Side-chain swaps in a minibinder against glycine cleavage system H protein

The binder covered a largely acidic surface of glycine cleavage system H protein, formed mainly by strands and their adjoining loops, where glutamates and aspartates surrounded a small hydrophobic patch. It was a 91-residue minibinder that faced this surface with two helices.

Target sequence: MTTYYSEEHEWVTVEGDIATVGITQHAADQLGEIVFVEQKEAGDDFEKGDEIGVIESVKAASEIYAPLDGEVVEANESLADTPGALNESPEGDAWIYKIKLADKGQLEELMDLDGYKALIG

Starting binder sequence: SSLAGLSPGEREEELARRERARRRARRAPKYRSLFDRLRAFLAQREALGLEQDEQKATGTLTSGGETLTALFSKSEFIALVQARMKEVMAQ

Co-folded model of the target and the binder:
Amino acid sequence: MTTYYSEEHEWVTVEGDIATVGITQHAADQLGEIVFVEQKEAGDDFEKGDEIGVIESVKAASEIYAPLDGEVVEANESLADTPGALNESPEGDAWIYKIKLADKGQLEELMDLDGYKALIG
Amino acid sequence: SSLAGLSPGEREEELARRERARRRARRAPKYRSLFDRLRAFLAQREALGLEQDEQKATGTLTSGGETLTALFSKSEFIALVQARMKEVMAQ
């Protein structure tokens, strides 16, 4: 299982044609206490770069952008009731979407962990 | 943006995307107001040096033309705002 990263601080893990998407620990730390998450509904299609959700924290709002073209297969519904899970386990239990990838070739446009570490300095 | 070059499936997807954007735009002012109130309350707590969640401060929230002003702990006011956000998102 390989983890990819976007410049918008999303992580992506892929199994078959299904990608799990969330925000990095770095993004969660930058946001502070997260109090609300707006998510796309299952079955919605999107293109890379589309706004697919919004995270609101005590200090800021941050849009969630689609890291790749795809279709939402599942949204993590627990985040509606427990948005603070994004501060505690953003790269684990607090995944945001599972998407069906339209074009796995787009994964080459994302970075690996070393590239992401270089981005965030 | 033109729909003319799209297949029937692509057209349906684009129309759905536009409708979601319109719903978001209609909700945005109410959504922003609630969140502005939350951030103002938290800034007040910081200005007063209230570091413990259970310490109360005055919180004000307006919904449906009705204004509520009372003393809240940090978690109480966050929960109130979250409940109001759910109502706005359901509209």

Nothing was tested in the laboratory, and all structures and effects on binding were computed by a model.

In the starting design, binder helix 1 ran from target Asp44 and Asp45, across the patch at target Val35 and Phe36, to the loop around target Val58. Helix 2 lay against target Glu33, Val35, Phe36 and Glu38. Each design carried one swap in the binder and was compared with the baseline, meaning the best design up to that point.

(1) Ser2Asn changed a loop residue near the binder's N terminus that had no stable contact with the target. The ranking was essentially unchanged, and the baseline was kept. Asn2 also stayed free of the target, which probably explained the tolerance, although binder Arg27 gained a salt bridge with target Glu51.

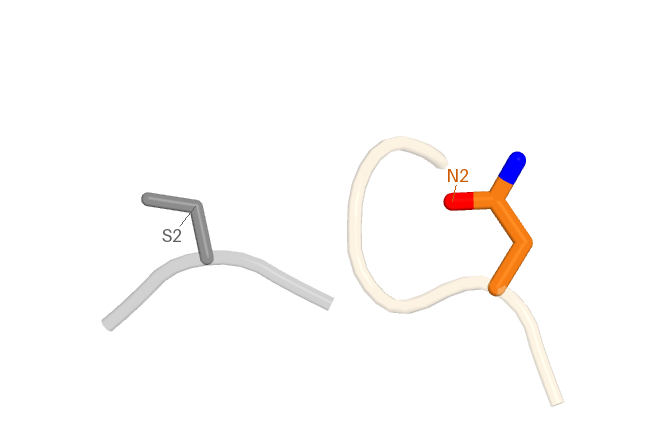
Ser2Asn, with the old binder overlaid on the new pose, the old side chain in gray and the new in orange; target residues, blue in close-ups, are too distant to appear here. In every panel, a dashed line is a polar contact in that particular model; the description keeps to bonds found in a majority of the models.

(2) Arg24Pro replaced a helix 1 arginine that formed salt bridges with target Glu38 and Glu51. The swap was computed to be neutral and was not retained. Pro24 made no lasting contact with the target, and the binder shifted its pose. Proline carries no charge and tends to disturb helices, so the contacts did not explain the lack of a penalty.

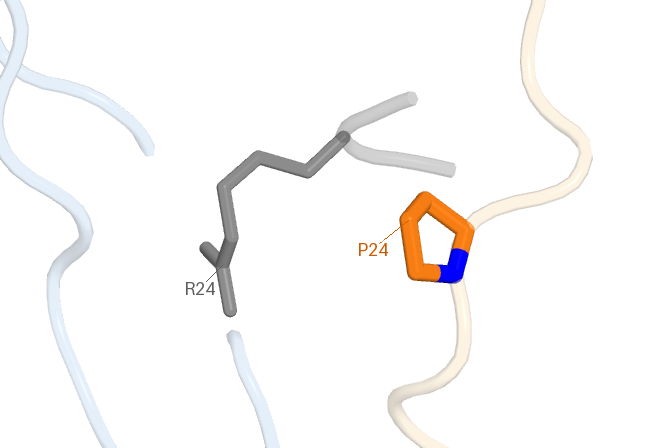
Arg24Pro, with the old binder overlaid on the new pose and no target residue near enough to draw.

(3) Tyr31Met exchanged a helix 1 tyrosine that rested on target Phe36 and Glu56 and hydrogen-bonded to the latter. This design ranked level with the baseline, which stayed in place. Met31 touched only Phe36, and binder Arg27 lost its salt bridge with target Glu38. The tyrosine's hydrogen bond therefore appeared dispensable.

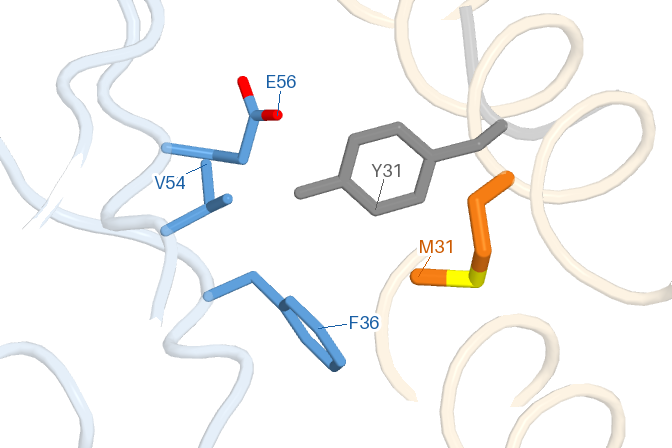
Tyr31Met beside target Phe36, Val54 and Glu56.

(4) In helix 2, Ile78Glu put an acid in place of an isoleucine that lay against target Val35. The swap was predicted to impair binding and was dropped. The variant could not be placed reliably on the target. A carboxylate was probably a poor partner for the nonpolar valine, particularly with target Glu33 nearby.

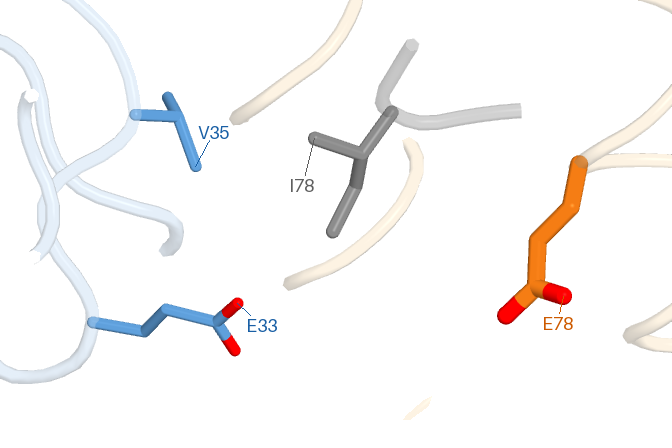
Ile78Glu, with the variant superimposed on the earlier design's pose, near target Glu33 and Val35.

(5) Arg39Met altered a helix 1 residue that formed a salt bridge with target Glu56, hydrogen-bonded to the backbone of target Ser57 and Ala60, and lay along Val58, Lys59 and Ala60 in the same loop. The design ranked worse and was set aside. Its position on the target was uncertain. Methionine offers a long nonpolar chain but neither charge nor hydrogen-bond donors, suggesting that this loop called for arginine's polar end.

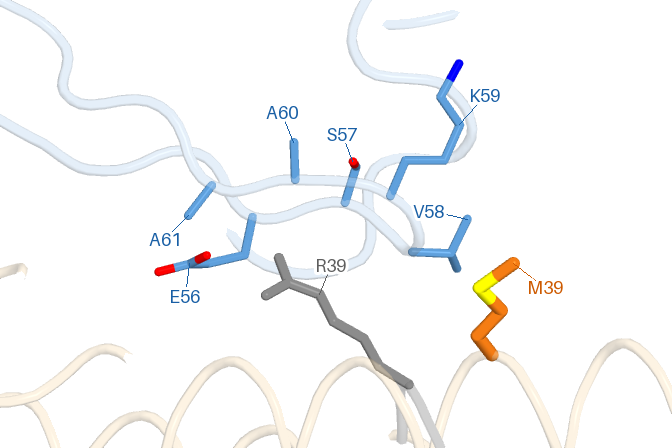
Arg39Met with the target segment from Glu56 to Ala61.

(6) Gln82His replaced the helix 2 glutamine that hydrogen-bonded to the backbone of target Val35. It was computed to be unfavorable, leaving the baseline unchanged. No dependable pose emerged. A backbone partner has little freedom to adjust, and the stiffer histidine may have been unable to match the reach and angle of the glutamine amide.

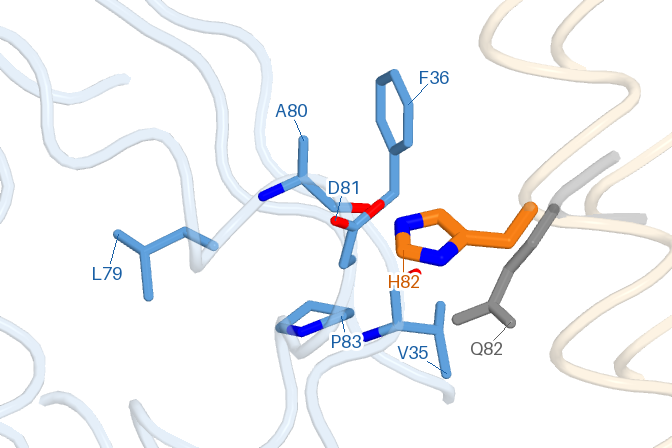
Gln82His with nearby target residues, including Val35, Phe36, Asp81 and Pro83.

(7) Ile78Thr placed a smaller, polar residue at the binder position that packed against target Val35. This design ranked worse than the baseline and was not kept. The model did not settle on a trustworthy arrangement of the complex. Because threonine retains the branching of isoleucine and adds no charge, the loss of nonpolar surface was a plausible cause shared with Ile78Glu.

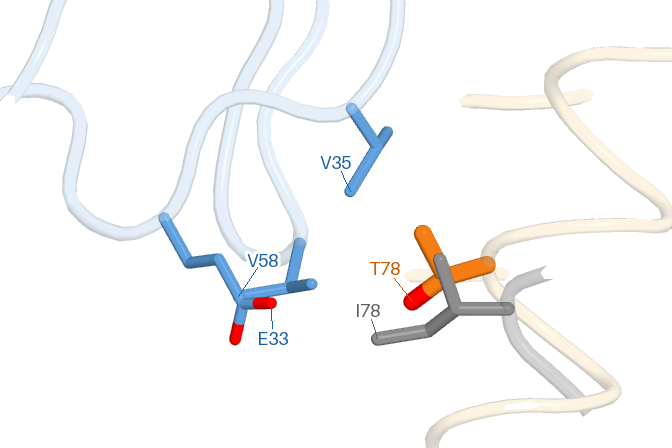
Ile78Thr alongside target Glu33, Val35 and Val58.

(8) Lys74Arg exchanged one basic residue for another in helix 2, where the lysine formed a salt bridge with target Glu33. The swap was predicted to improve binding greatly, and this design became the baseline. Arg74 paired with the same glutamate, while binder Arg27 lost its salt bridge with target Glu38. The flat guanidinium group may have met the carboxylate with better reach and geometry, but the contacts alone did not account for so large a gain.

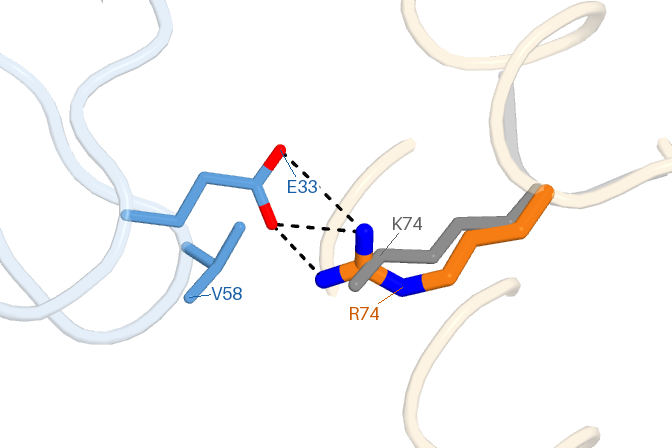
Lys74Arg with target Glu33 and Val58.

(9) Tyr31Ile replaced the helix 1 tyrosine, which in the new baseline leaned on target Glu38 and Glu56. The design ranked better and became the baseline, carrying both Ile31 and Arg74. Ile31 sat against target Phe36, and binder Arg17 gained a hydrogen bond to the backbone of target Gly43 along with packing against target Asp44 and Asp45. A compact, branched side chain may have seated the helix more snugly. Contact with Phe36 was unlikely to be the whole reason, since methionine had made it without benefit, albeit in an earlier baseline.

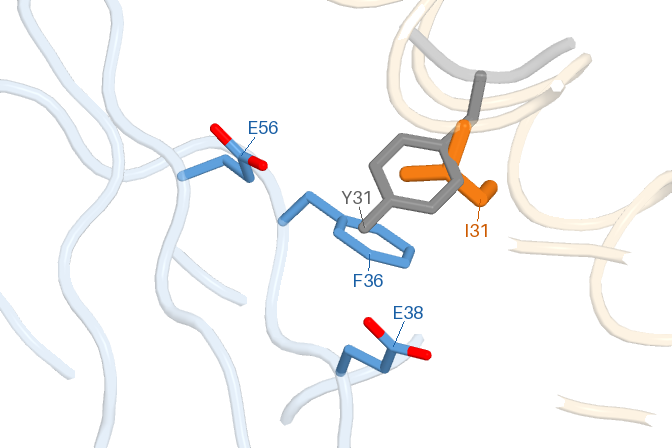
Tyr31Ile among target Phe36, Glu38 and Glu56.

(10) Arg74Glu reversed the charge of the binder residue paired with target Glu33. The reversal was computed to be unfavorable, so Arg74 stayed. Glu74 had no persistent contact with the target, presumably because one carboxylate could not pair with another. Together with the lysine comparison, this pointed to a preference for positive charge, and for arginine in particular.

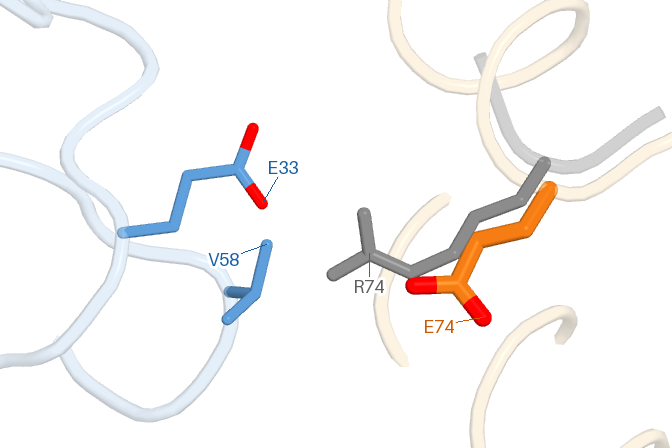
Arg74Glu with target Glu33 and Val58.

(11) Arg20Phe introduced an aromatic ring in helix 1, where arginine had packed against target Glu41 and formed a salt bridge with target Asp44. The design ranked far worse and was discarded. Phe20 lay against target Lys40, and binder Arg17 lost its hydrogen bond and packing along target Gly43 to Asp45. Binder Glu13 came close to the like-charged target Asp45, while binder Arg24 gained a salt bridge with target Glu51 and binder Met89 met target Glu38. These additions apparently could not offset the loss of arginine contacts at this acidic end of the site.

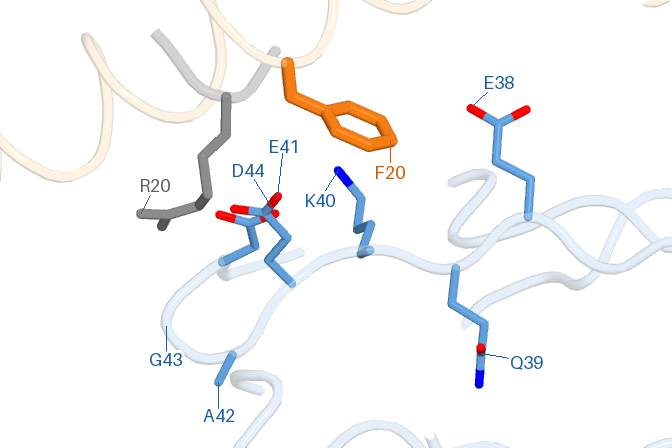
Arg20Phe with the target stretch from Glu38 to Asp44.

(12) Arg17Tyr changed a helix 1 arginine that hydrogen-bonded to the backbone of target Gly43, lay against target Asp44 and Asp45, and formed salt bridges with target Asp45 and Glu71. It was predicted to impair binding and was not adopted. Tyr17 only grazed Asp44. A rigid, neutral ring was probably unable to replace a flexible cation among these carboxylates.

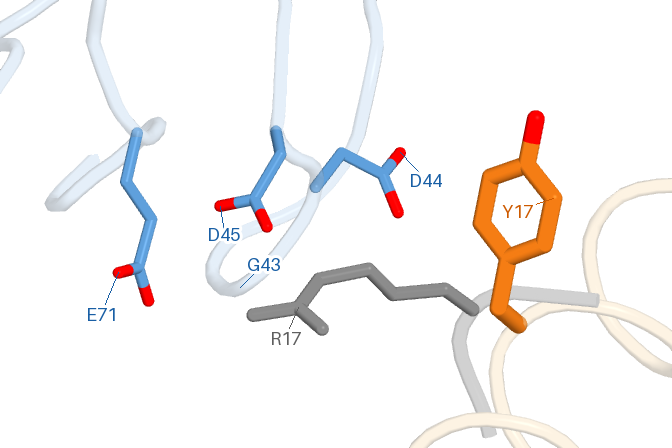
Arg17Tyr near target Gly43, Asp44, Asp45 and Glu71.

(13) Ile31Lys put a positive charge where the binder's isoleucine rested on target Phe36. This swap was computed to be strongly unfavorable, and Ile31 was retained. No reliable binding pose was found. Despite the acids nearby, the position seemed to need an uncharged side chain that could pack, a property shared by tyrosine, methionine and isoleucine. Partly burying a lysine would carry the cost of stripping water from its charge.

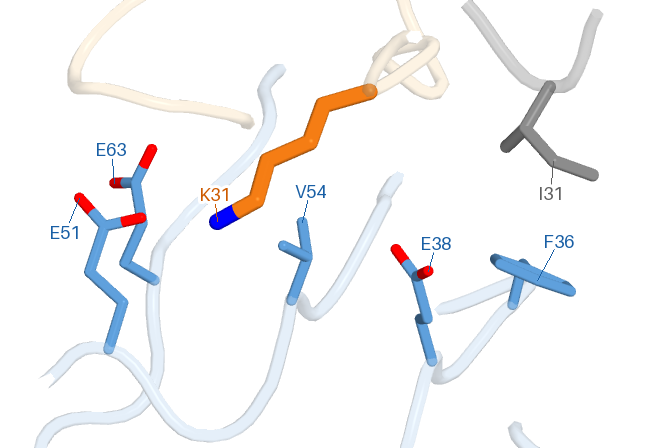
Ile31Lys, with the variant superimposed on the earlier design's pose, near target Phe36, Glu38, Glu51, Val54 and Glu63.

(14) Arg17His substituted a shorter side chain for the binder arginine that engaged target Gly43, Asp44, Asp45 and Glu71. The result ranked worse, and the baseline stood. Like tyrosine, His17 made only marginal contact with Asp44. Histidine is mostly uncharged at neutral pH, so both variants were consistent with a need for arginine's charge and reach.

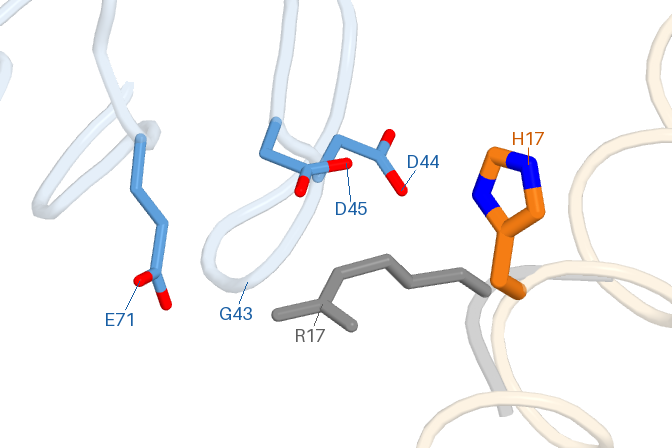
Arg17His near target Gly43, Asp44, Asp45 and Glu71.

(15) Arg24Lys conserved the charge of a helix 1 residue that now formed a salt bridge with target Asp44 and sat near the like-charged target Lys40. The swap was predicted to impair binding, and arginine was kept. Lys24 paired with target Glu51 instead, while binder Arg17 lost its hydrogen bond to target Gly43 and its packing and salt bridge with target Asp45. The cost may thus have been indirect, which would fit the tolerance of proline here before Arg17 had engaged the target.

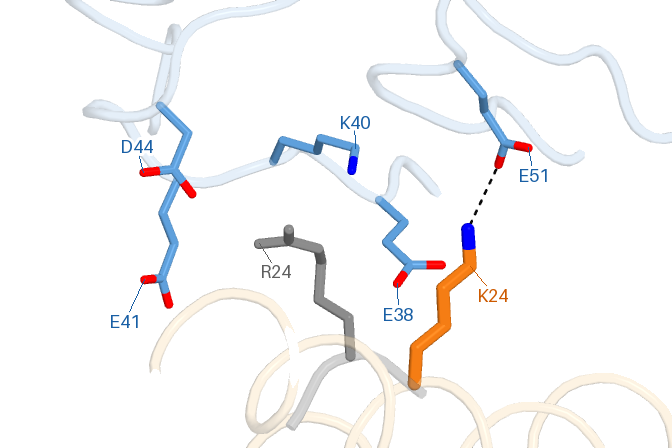
Arg24Lys with target Glu38, Lys40, Glu41, Asp44 and Glu51.

(16) Met85Ala shortened a helix 2 side chain that packed against target Phe36. The design ranked far better and became the baseline, adding Ala85 to Ile31 and Arg74. Ala85 still touched Phe36. Binder Ile31 gained contact with target Glu38, and binder Arg32 came to lie against target Ala61 and form a salt bridge with target Glu63. Removing bulk probably let the helices settle more closely around the phenylalanine ring.

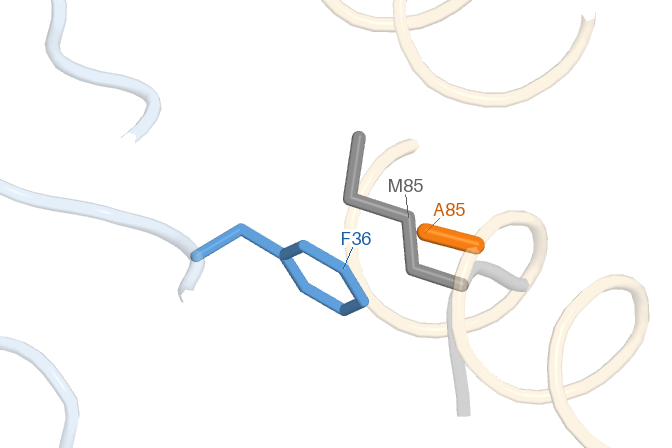
Met85Ala beside target Phe36.

(17) Ser33Glu added a negative charge at a helix 1 position that had no consistent contact with the target. Predicted binding was about the same, and the swap was not carried forward. Glu33 of the binder likewise found no partner, and it probably lay too far from the acidic surface to be repelled appreciably.

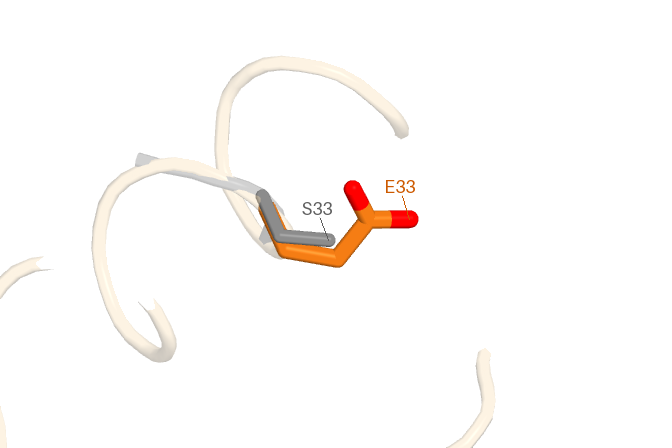
Ser33Glu, with no target residue close enough to show.

(18) Arg84Ala removed a charged helix 2 side chain that did not stably engage the target. The design ranked on a par with the baseline, which was retained. Ala84 also stayed clear of the target, suggesting that positive charge contributed little without an acidic partner within reach.

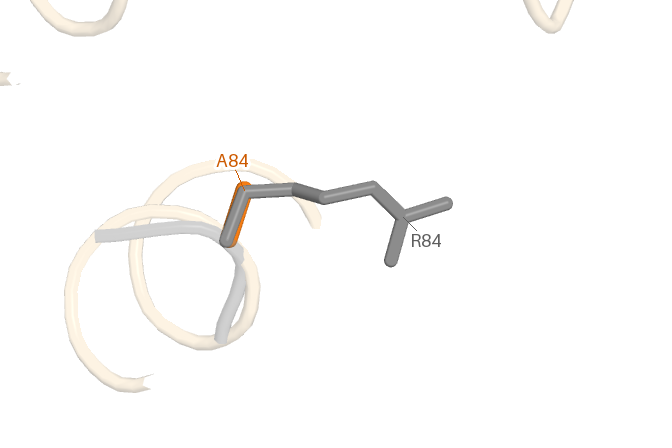
Arg84Ala, with the target's residues too far away to be drawn.

The best design overall was design 16, which combined Tyr31Ile, Lys74Arg and Met85Ala. It ranked far better than the starting design, and its interface was predicted with confidence.

Final binder sequence: SSLAGLSPGEREEELARRERARRRARRAPKIRSLFDRLRAFLAQREALGLEQDEQKATGTLTSGGETLTALFSRSEFIALVQARAKEVMAQ

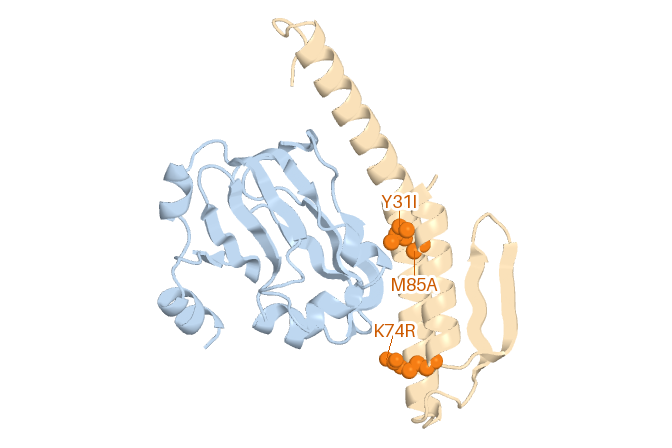
The whole final complex, with the target in pale blue, the binder in pale orange and the side chains changed by Tyr31Ile, Lys74Arg and Met85Ala as orange spheres.

Overall, the predictions favored a closely fitting nonpolar center flanked by arginines. Over target Phe36, they preferred isoleucine at binder position 31 and the small alanine at position 85. Binder Phe35 and Met89 completed the cover of the hydrophobic patch, and binder Leu42 met target Val58, although none of these was varied. At the acidic edges, arginine was the preferred residue among those tried at binder position 74, facing target Glu33, and at binder positions 17, 20 and 24, facing the target's Asp44 and Asp45 region. Binder Arg32, also unvaried, paired with target Glu56 and Glu63. The predictions further favored keeping binder Arg39 and Gln82, which hydrogen-bonded to the target backbone, and the nonpolar binder Ile78, though it had no steady contact in the final complex.

The swaps to avoid, by these predictions, were lysine at binder position 31, polar or acidic residues at 78, an acid at 74, neutral rings at 17 or 20, and replacements that put the backbone hydrogen bonds at 39 or 82 at risk. Even lysine ranked below arginine at 24 and 74, so this surface appeared to select for the shape and reach of a side chain as well as its charge.